# A nanobody against a bacterial DUF7718 protein

The target is a bacterial protein containing a DUF7718 domain. Its site combines helices, strands and loops, with aromatic and aliphatic side chains set among polar ones.

The target sequence, possibly one domain of the protein: MGRRTEYVIMFDDGVRKRHSHQTEKGCVQYFVVQLEVKVEDVWKVVIRYDCAHGFAHIDTYDLRGNQRKTELDLTFESALSYADWDLNENWEKYTQKFLRGEKL

The starting binder, a nanobody (VHH): EVQLLESGGGEVQPGGSLRLSCAASGFTLGDYPMSWYRQAPGKQREWVSHILPDGNISYAESVKGRFTISRDNAKNTLYLQMSSLRAEDTAVYYCARLFTSGYKLTTVWGQGTLVTVKP

Here is the predicted structure of the unmutated complex.
């Protein structure tokens, strides 16, 4: 039976990190870590680290909804830890770029 | 030029200890996520441990309690102290610096140092 971890960190009014991962036998099987910003009462994703399709990858979004996807050459464990650190460190910069309509 | 140079590998008996070093040049090591990886013959490269700029440390389950990552910012050097070594720890060990700029992660790798645990 795997272990599941889910939580939300509020960085500011209308800015949050959502974290979800599952481990089994000490190995990360699944993760999603994402930065969300509330725009006109709707939470929008700014950047998401996840392992959909069997690979660690980054999805970034602009305010208009355009997506950019990049594969990560990282293990799930390394990518999960990096995602948490990256969003804790850079959420304000990413939020500002997003709200200006810039691509990340 | 950003460079990473590993050293400290060698042959060791099971149960033995080794300390790997990774000398960094061209950047301040403490400002970046730093990692150790390893690659055993015929296997994919696997993550071993990292230390993040804020001091957060994590280990792969297979090495917890036996390996310790650390850094010395004055010497701009990353370390991996390995103890209670086993045959399955035999691998080339690599130091890595990671940098993210939003959608992209860029990795700089060292040349690697070989650790052989004799049966």
């Amino acid at each position: 039976m795997g272990r599941r971890t889910e939580y939300v960190i509020m960085f500011d009014d209308g800015v949050r990190k959502r974290h979800s991962h599952q481990t089994e036998k000490g190995c990360v099987q699944y993760f999603v870590v994402q930065l969300e910003v509330k725009v006109e009462d709707v939470w929008k994703v700014v950047i998401r680290y996840d392992c959909a399709h069997g690979f660690a990858h980054i999805d970034t979004y602009d305010l208009r909804g355009n997506q950019r996807k990049t594969e990560l050459d990282l293990t799930f464990e390394s990518a999960l830890s990096y995602a948490d650190w990256d969003l804790n460190e850079n959420w304000e910069k990413y939020t500002q770029k997003f709200l200006r309509g810039e691509k990340l | 030029e950003v460079q990473l140079l590993e050293s400290g590998g060698g042959e060791v008996q099971p149960g033995g200890s080794l300390r790997l070093s990774c000398a960094a040049s061209g950047f301040t090591l403490g400002d970046y996520p730093m990692s150790w990886y390893r690659q055993a013959p015929g296997k994919q490269r696997e993550w071993v441990s990292h230390i993040l700029p804020d001091g957060n440390i994590s280990y792969a389950e297979s090495v917890k309690g036996r390996f310790t990552i650390s850094r010395d910012n004055a010497k701009n050097t990353l370390y991996l102290q390995m103890s209670s070594l086993r045959a399955e720890d035999t691998a080339v060990y690599y130091c890595a610096r990671l940098f993210t700029s939003g959608y992209k992660l860029t990795t700089v790798w060292g040349q690697g140092t070989l650790v052989t645990v004799k049966p």

Numbering is sequential along each chain rather than by an antibody scheme. All structures and effects on binding are computed, not measured. Each trial alters the baseline, the best design so far, and only improvements are carried forward.

## CDR3 and a CDR2 proline

What does K104→G do in the binder's CDR3?

It is predicted to diminish binding. The lysine has no steady target partner, yet the glycine variant cannot be placed on the target with confidence. The contacts do not explain this result.

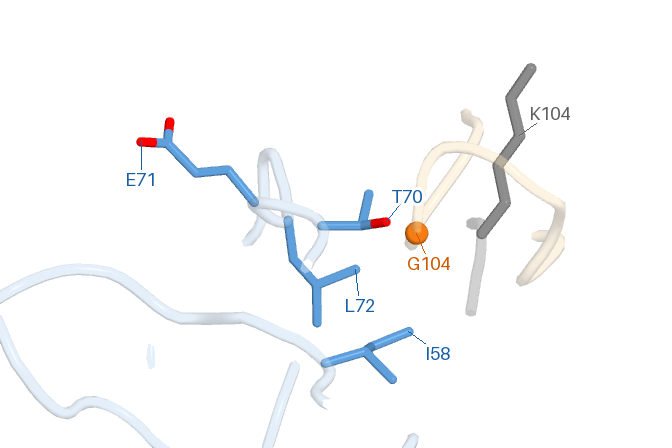
K104→G laid onto the baseline pose, with the old side chain gray, the new residue orange, and target I58, T70, E71 and L72 blue. Each close-up shows one of several predicted models, with close polar atoms joined by dashes; the discussion ignores those that don't recur across predictions.

How does the neighboring substitution Y103→D fare?

This one is predicted to be harmful. The tyrosine rests against target T60, R68 and L104 and makes a backbone hydrogen bond to target T70. With aspartate, no reliable complex emerges. A short, charged side chain probably cannot replace the ring's broad surface.

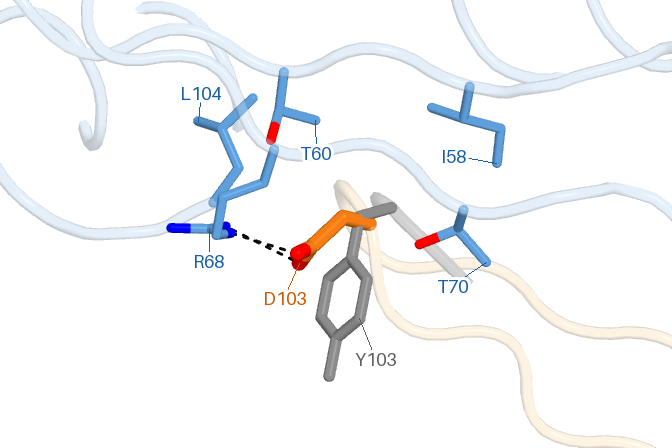
Y103→D beside target T60, R68, T70 and L104.

What follows from P53→W in CDR2?

The substitution is predicted to diminish binding sharply. Proline lies against target W85, on a helix, whereas the tryptophan variant has no clear binding position. Proline both restrains the backbone and offers a compact nonpolar surface, and the loop may depend on that combination.

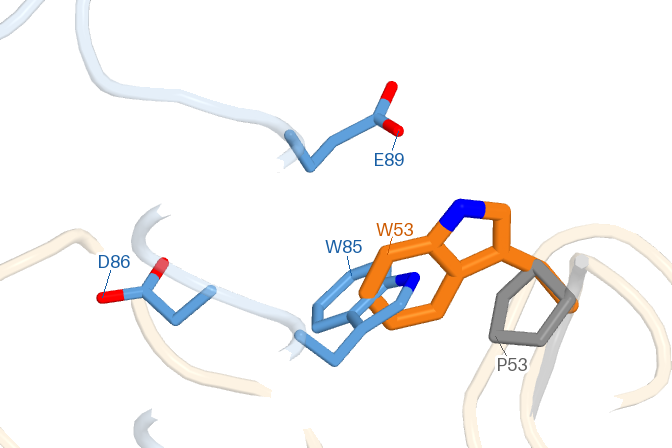
P53→W laid onto the baseline pose, near target W85, D86 and E89.

What happens with G102→L in CDR3?

Leucine is predicted to be very harmful. The glycine only grazes target I47, I58, T60 and Y94, and replacing it leaves the binder's placement uncertain. Leucine's branched shape may fit poorly with the loop as it sits in this baseline.

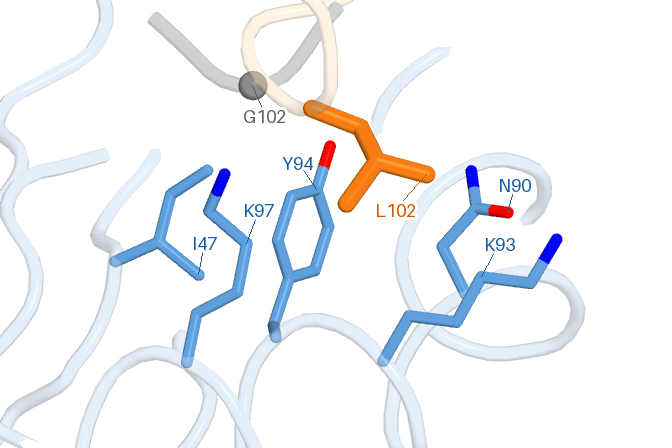
G102→L with target I47, N90, K93, Y94 and K97.

Does L98→I, an exchange of isomers in CDR3, matter?

Yes, it is predicted to diminish binding. Leucine meets the ring of target Y82, but the isoleucine variant yields no convincing complex. Both are hydrophobic, so the likely difficulty is shape: isoleucine branches closer to the backbone.

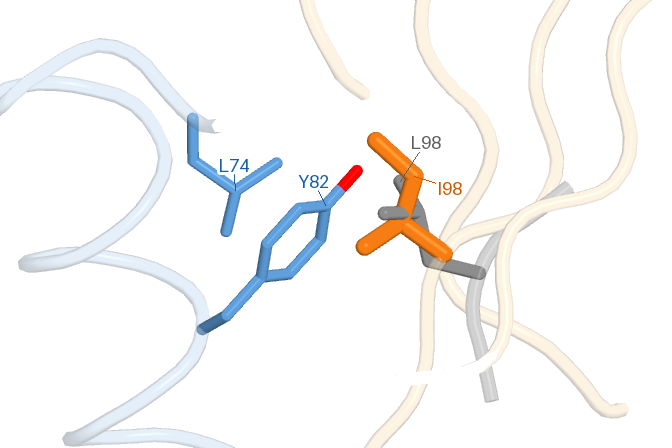
L98→I next to target L74 and Y82.

How does CDR3 respond to G102→I + Y103→K?

Together they are predicted to diminish binding greatly. In the baseline, glycine lightly touches the target's strands and tyrosine lies against target T60, R68 and L104. The variant has no dependable pose to compare, and this trial cannot divide the blame between the substitutions.

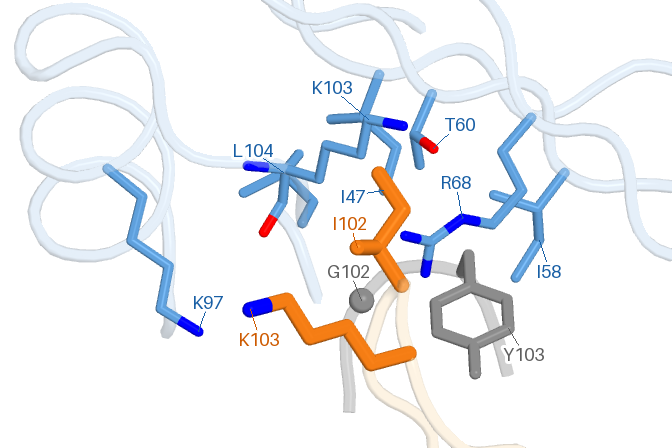
G102→I + Y103→K laid onto the baseline pose, near target I47, I58, T60, R68 and L104.

What is the effect of Y103→G?

Glycine is predicted to be harmful here. It removes the ring that meets target T60, R68 and L104, and the complex becomes uncertain. Since glycine adds no charge, loss of the ring is a plausible cause shared with the aspartate trial.

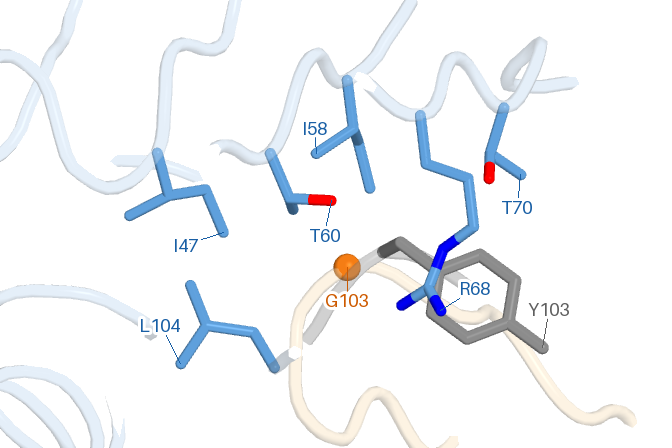
Y103→G among target T60, R68, T70 and L104.

## CDR1

What does P33→L do to the binder?

It is predicted to be strongly harmful. Proline sits against target Y82 and W85, while the leucine variant finds no settled position. Proline rings often nestle against aromatic faces, and a longer, more flexible side chain may not reproduce that fit.

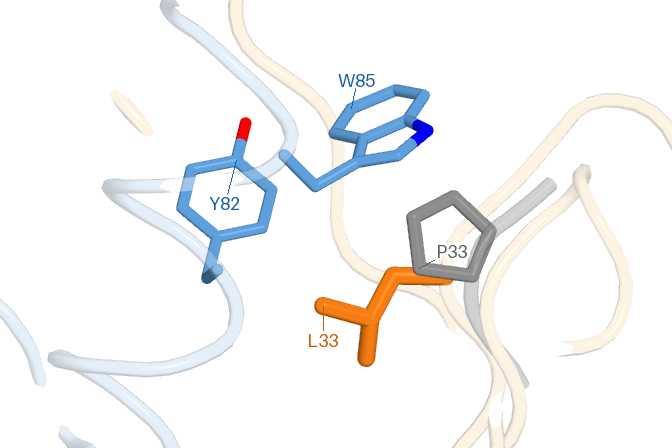
P33→L beside target Y82 and W85.

And M34→E, one residue along?

This substitution is predicted to diminish binding severely. Methionine makes no steady target contact, so lost contacts do not explain why the variant cannot be reliably placed. This position usually points into a nanobody's core, where a buried charge could disturb the fold.

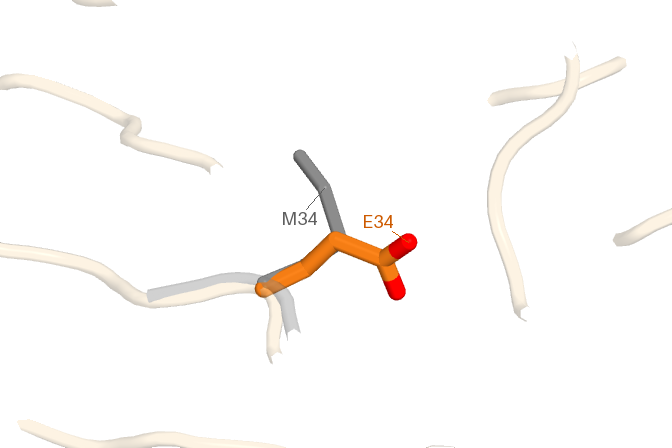
M34→E laid onto the baseline pose, with no target residue near enough to draw.

## CDR2 and CDR3 across the helices and strands

What comes of H50→M + D54→N in CDR2?

The pair is predicted to boost binding greatly and enters the baseline. Histidine meets target S81, whereas methionine lies against target S78 and Y82. Aspartate only brushes target W85, while asparagine rests on it. A flexible nonpolar chain and a neutral amide plausibly suit this aromatic helix better, though neither can be credited alone.

Other contacts shift too. Binder Y37 gains target D73, binder W47 trades target E77 for L74, and binder L52 trades target W85 for S81.

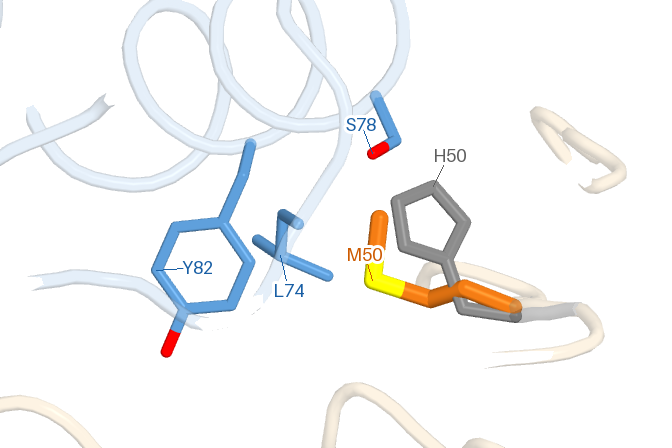
H50→M with target L74, S78 and Y82, the old binder laid onto the new pose.

On this baseline, how does G102→F fare in CDR3?

Phenylalanine is predicted to be helpful and is kept. Glycine's glancing contacts with target I47, I58, T60, Y94 and L104 give way to packing against target K97, although binder Y103 loses its packing against target R68. A flat ring can lie along lysine's hydrocarbon stem, which may explain the gain. The contrast with leucine could reflect shape, the changed baseline, or both.

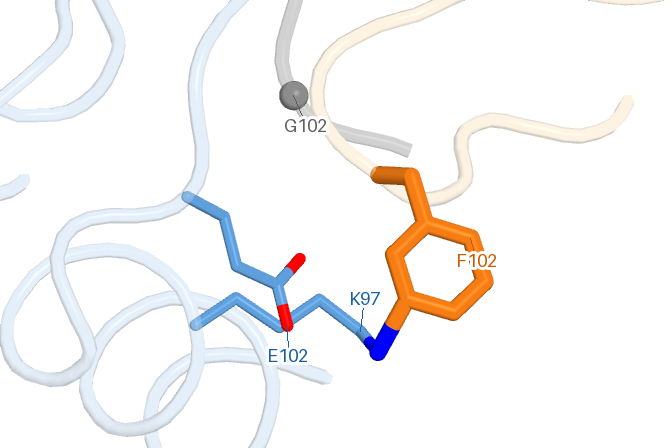
G102→F with target K97 and E102, the old binder laid onto the new pose.

What does P53→A do in CDR2?

It is predicted to be very harmful. Alanine still touches target W85, but over in CDR3, binder Y103 loses target L104 and binder L105 loses target L72. With both a small and a large replacement faring badly, proline's rigidity may help position the binder as a whole.

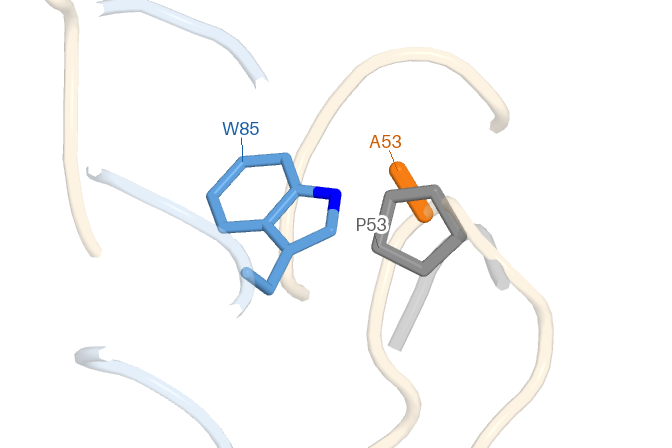
P53→A beside target W85.

How does Y103→A in CDR3 compare with the baseline?

Alanine is predicted to diminish binding. It retains tyrosine's contact with target T60 but not the one with target L104. As in the other trials at this position, the aromatic ring seems to supply something its replacements lack.

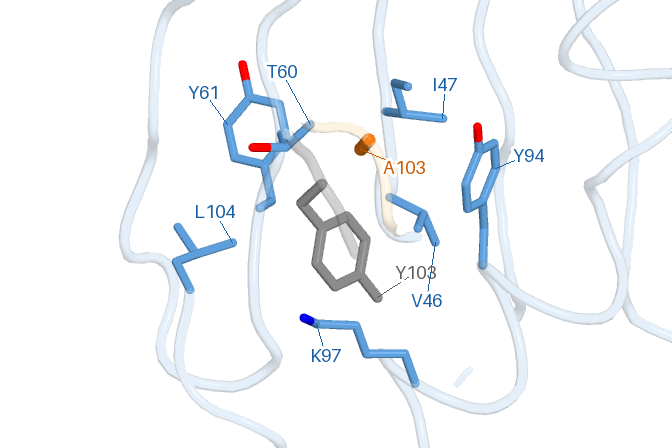
Y103→A among target I47, T60, Y61, Y94 and L104.

What about F102→H?

The exchange is predicted to be harmless but no real gain, so phenylalanine stays. Histidine only skims target K97, while binder T100 gains a hydrogen bond to target Y49 and binder Y103 meets target Y94. These additions may offset the looser packing.

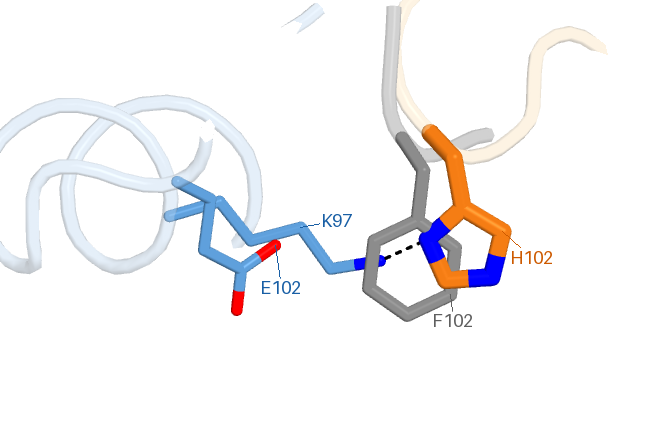
F102→H near target K97 and E102.

What does K104→G do now that the binder carries M50, N54 and F102?

Here it is predicted to boost binding strongly, and it joins the baseline. Lysine has no steady partner, and glycine merely grazes target T60 and T70. The gains lie nearby: binder T100 hydrogen-bonds to target Y49 and meets target I58, and binder F102 reaches target Y61, although binder Y103 loses target L104.

Glycine's backbone freedom may let this version of CDR3 settle against the strands. The same substitution is predicted to be harmful in the starting design, so its value appears to depend on the rest of the binder.

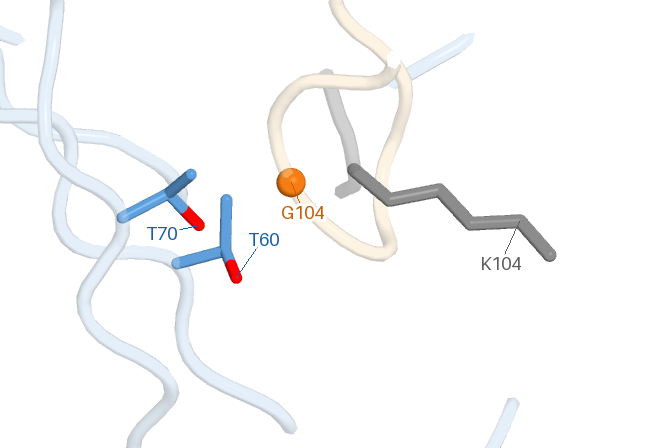
K104→G beside target T60 and T70.

## Hydroxyl side chains around the interface

Does S35→T in CDR1 change anything?

It is predicted to leave binding about the same and is not kept. Serine has only a faint contact with target L74, and threonine has no steady one, so little seems to be at stake.

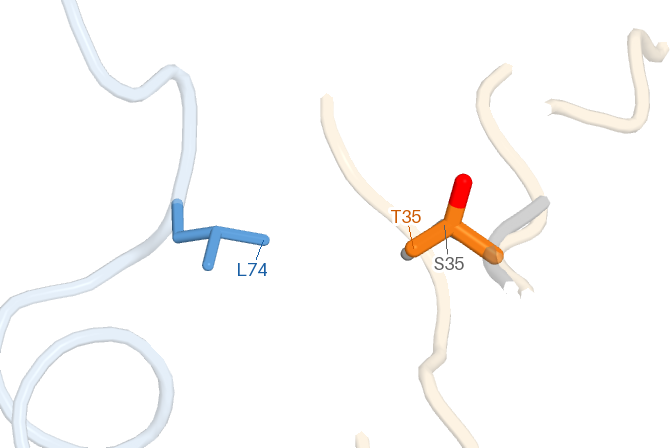
S35→T near target L74.

What results from T100→L in CDR3?

Leucine is predicted to diminish binding sharply. Threonine hydrogen-bonds to target Y49 and Y82 and lies against target I58 and D86. Leucine keeps the I58 contact and a backbone hydrogen bond to target Y94, and it touches Y49, but the bonds to Y49 and Y82 disappear along with the D86 contact.

Binder F102 also loses its backbone hydrogen bond to target T60 and its contact with target Y61, while binder Y103 stops packing against target E102. Threonine's small size and hydroxyl probably anchor the surrounding loop.

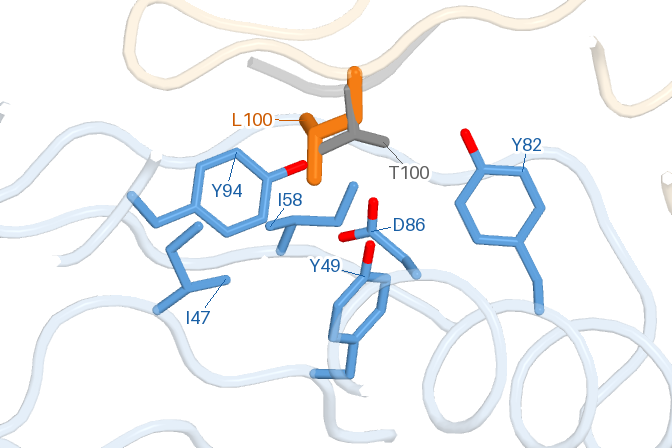
T100→L among target Y49, I58, Y82, D86 and Y94.

How does S58→N in CDR2 turn out?

Asparagine is predicted to be harmless, without a clear benefit, so serine remains. A light touch on target S78 becomes fuller packing, and binder T100 gains a backbone hydrogen bond to target Y82. Added contacts need not mean stronger predicted binding.

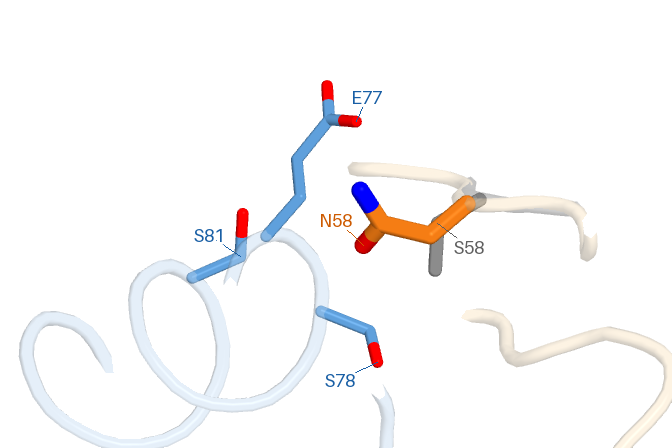
S58→N with target E77, S78 and S81.

## The whole interface

The best design carries H50→M + D54→N + G102→F + K104→G. Its interface is modelled with confidence, and it is predicted to bind far better than the start.

Its sequence: EVQLLESGGGEVQPGGSLRLSCAASGFTLGDYPMSWYRQAPGKQREWVSMILPNGNISYAESVKGRFTISRDNAKNTLYLQMSSLRAEDTAVYYCARLFTSFYGLTTVWGQGTLVTVKP

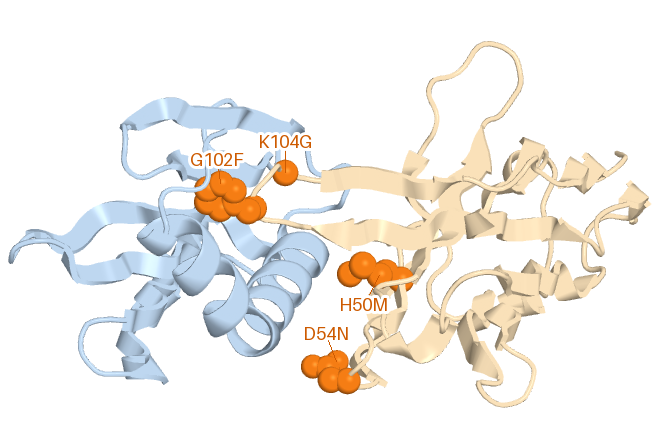
The final complex, with the target pale blue, the binder pale orange and side chains that differ from the start as orange spheres.

Along the target helix bearing S78, Y82 and W85, the predictions favor uncharged, closely fitting binder residues: prolines at 33 and 53, leucine at 98, and methionine at 50 together with asparagine at 54. Binder Y37, W47, L52 and L105 extend the contact over this helix and the stretch before it, though no trial varies them.

In CDR3, they favor threonine at 100 for its hydrogen bonds to target Y49 and Y82. Position 102 suits a flat ring, with phenylalanine ultimately meeting target Y61, D62, K97, F98, E102 and L104, and histidine doing about as well where tried. Tyrosine is preferred at 103, where it ends up hydrogen-bonded to target E102. Glycine at 104 is favored once binder M50, N54 and F102 are present.

The predictions argue against replacing either proline, removing the ring at binder position 103, or placing glutamate at 34, isoleucine at 98 or leucine at 100. Leucine at 102 is also disfavored, at least in the starting design. Across this site, they reward shape and well-placed hydrogen bonds over hydrophobic bulk alone.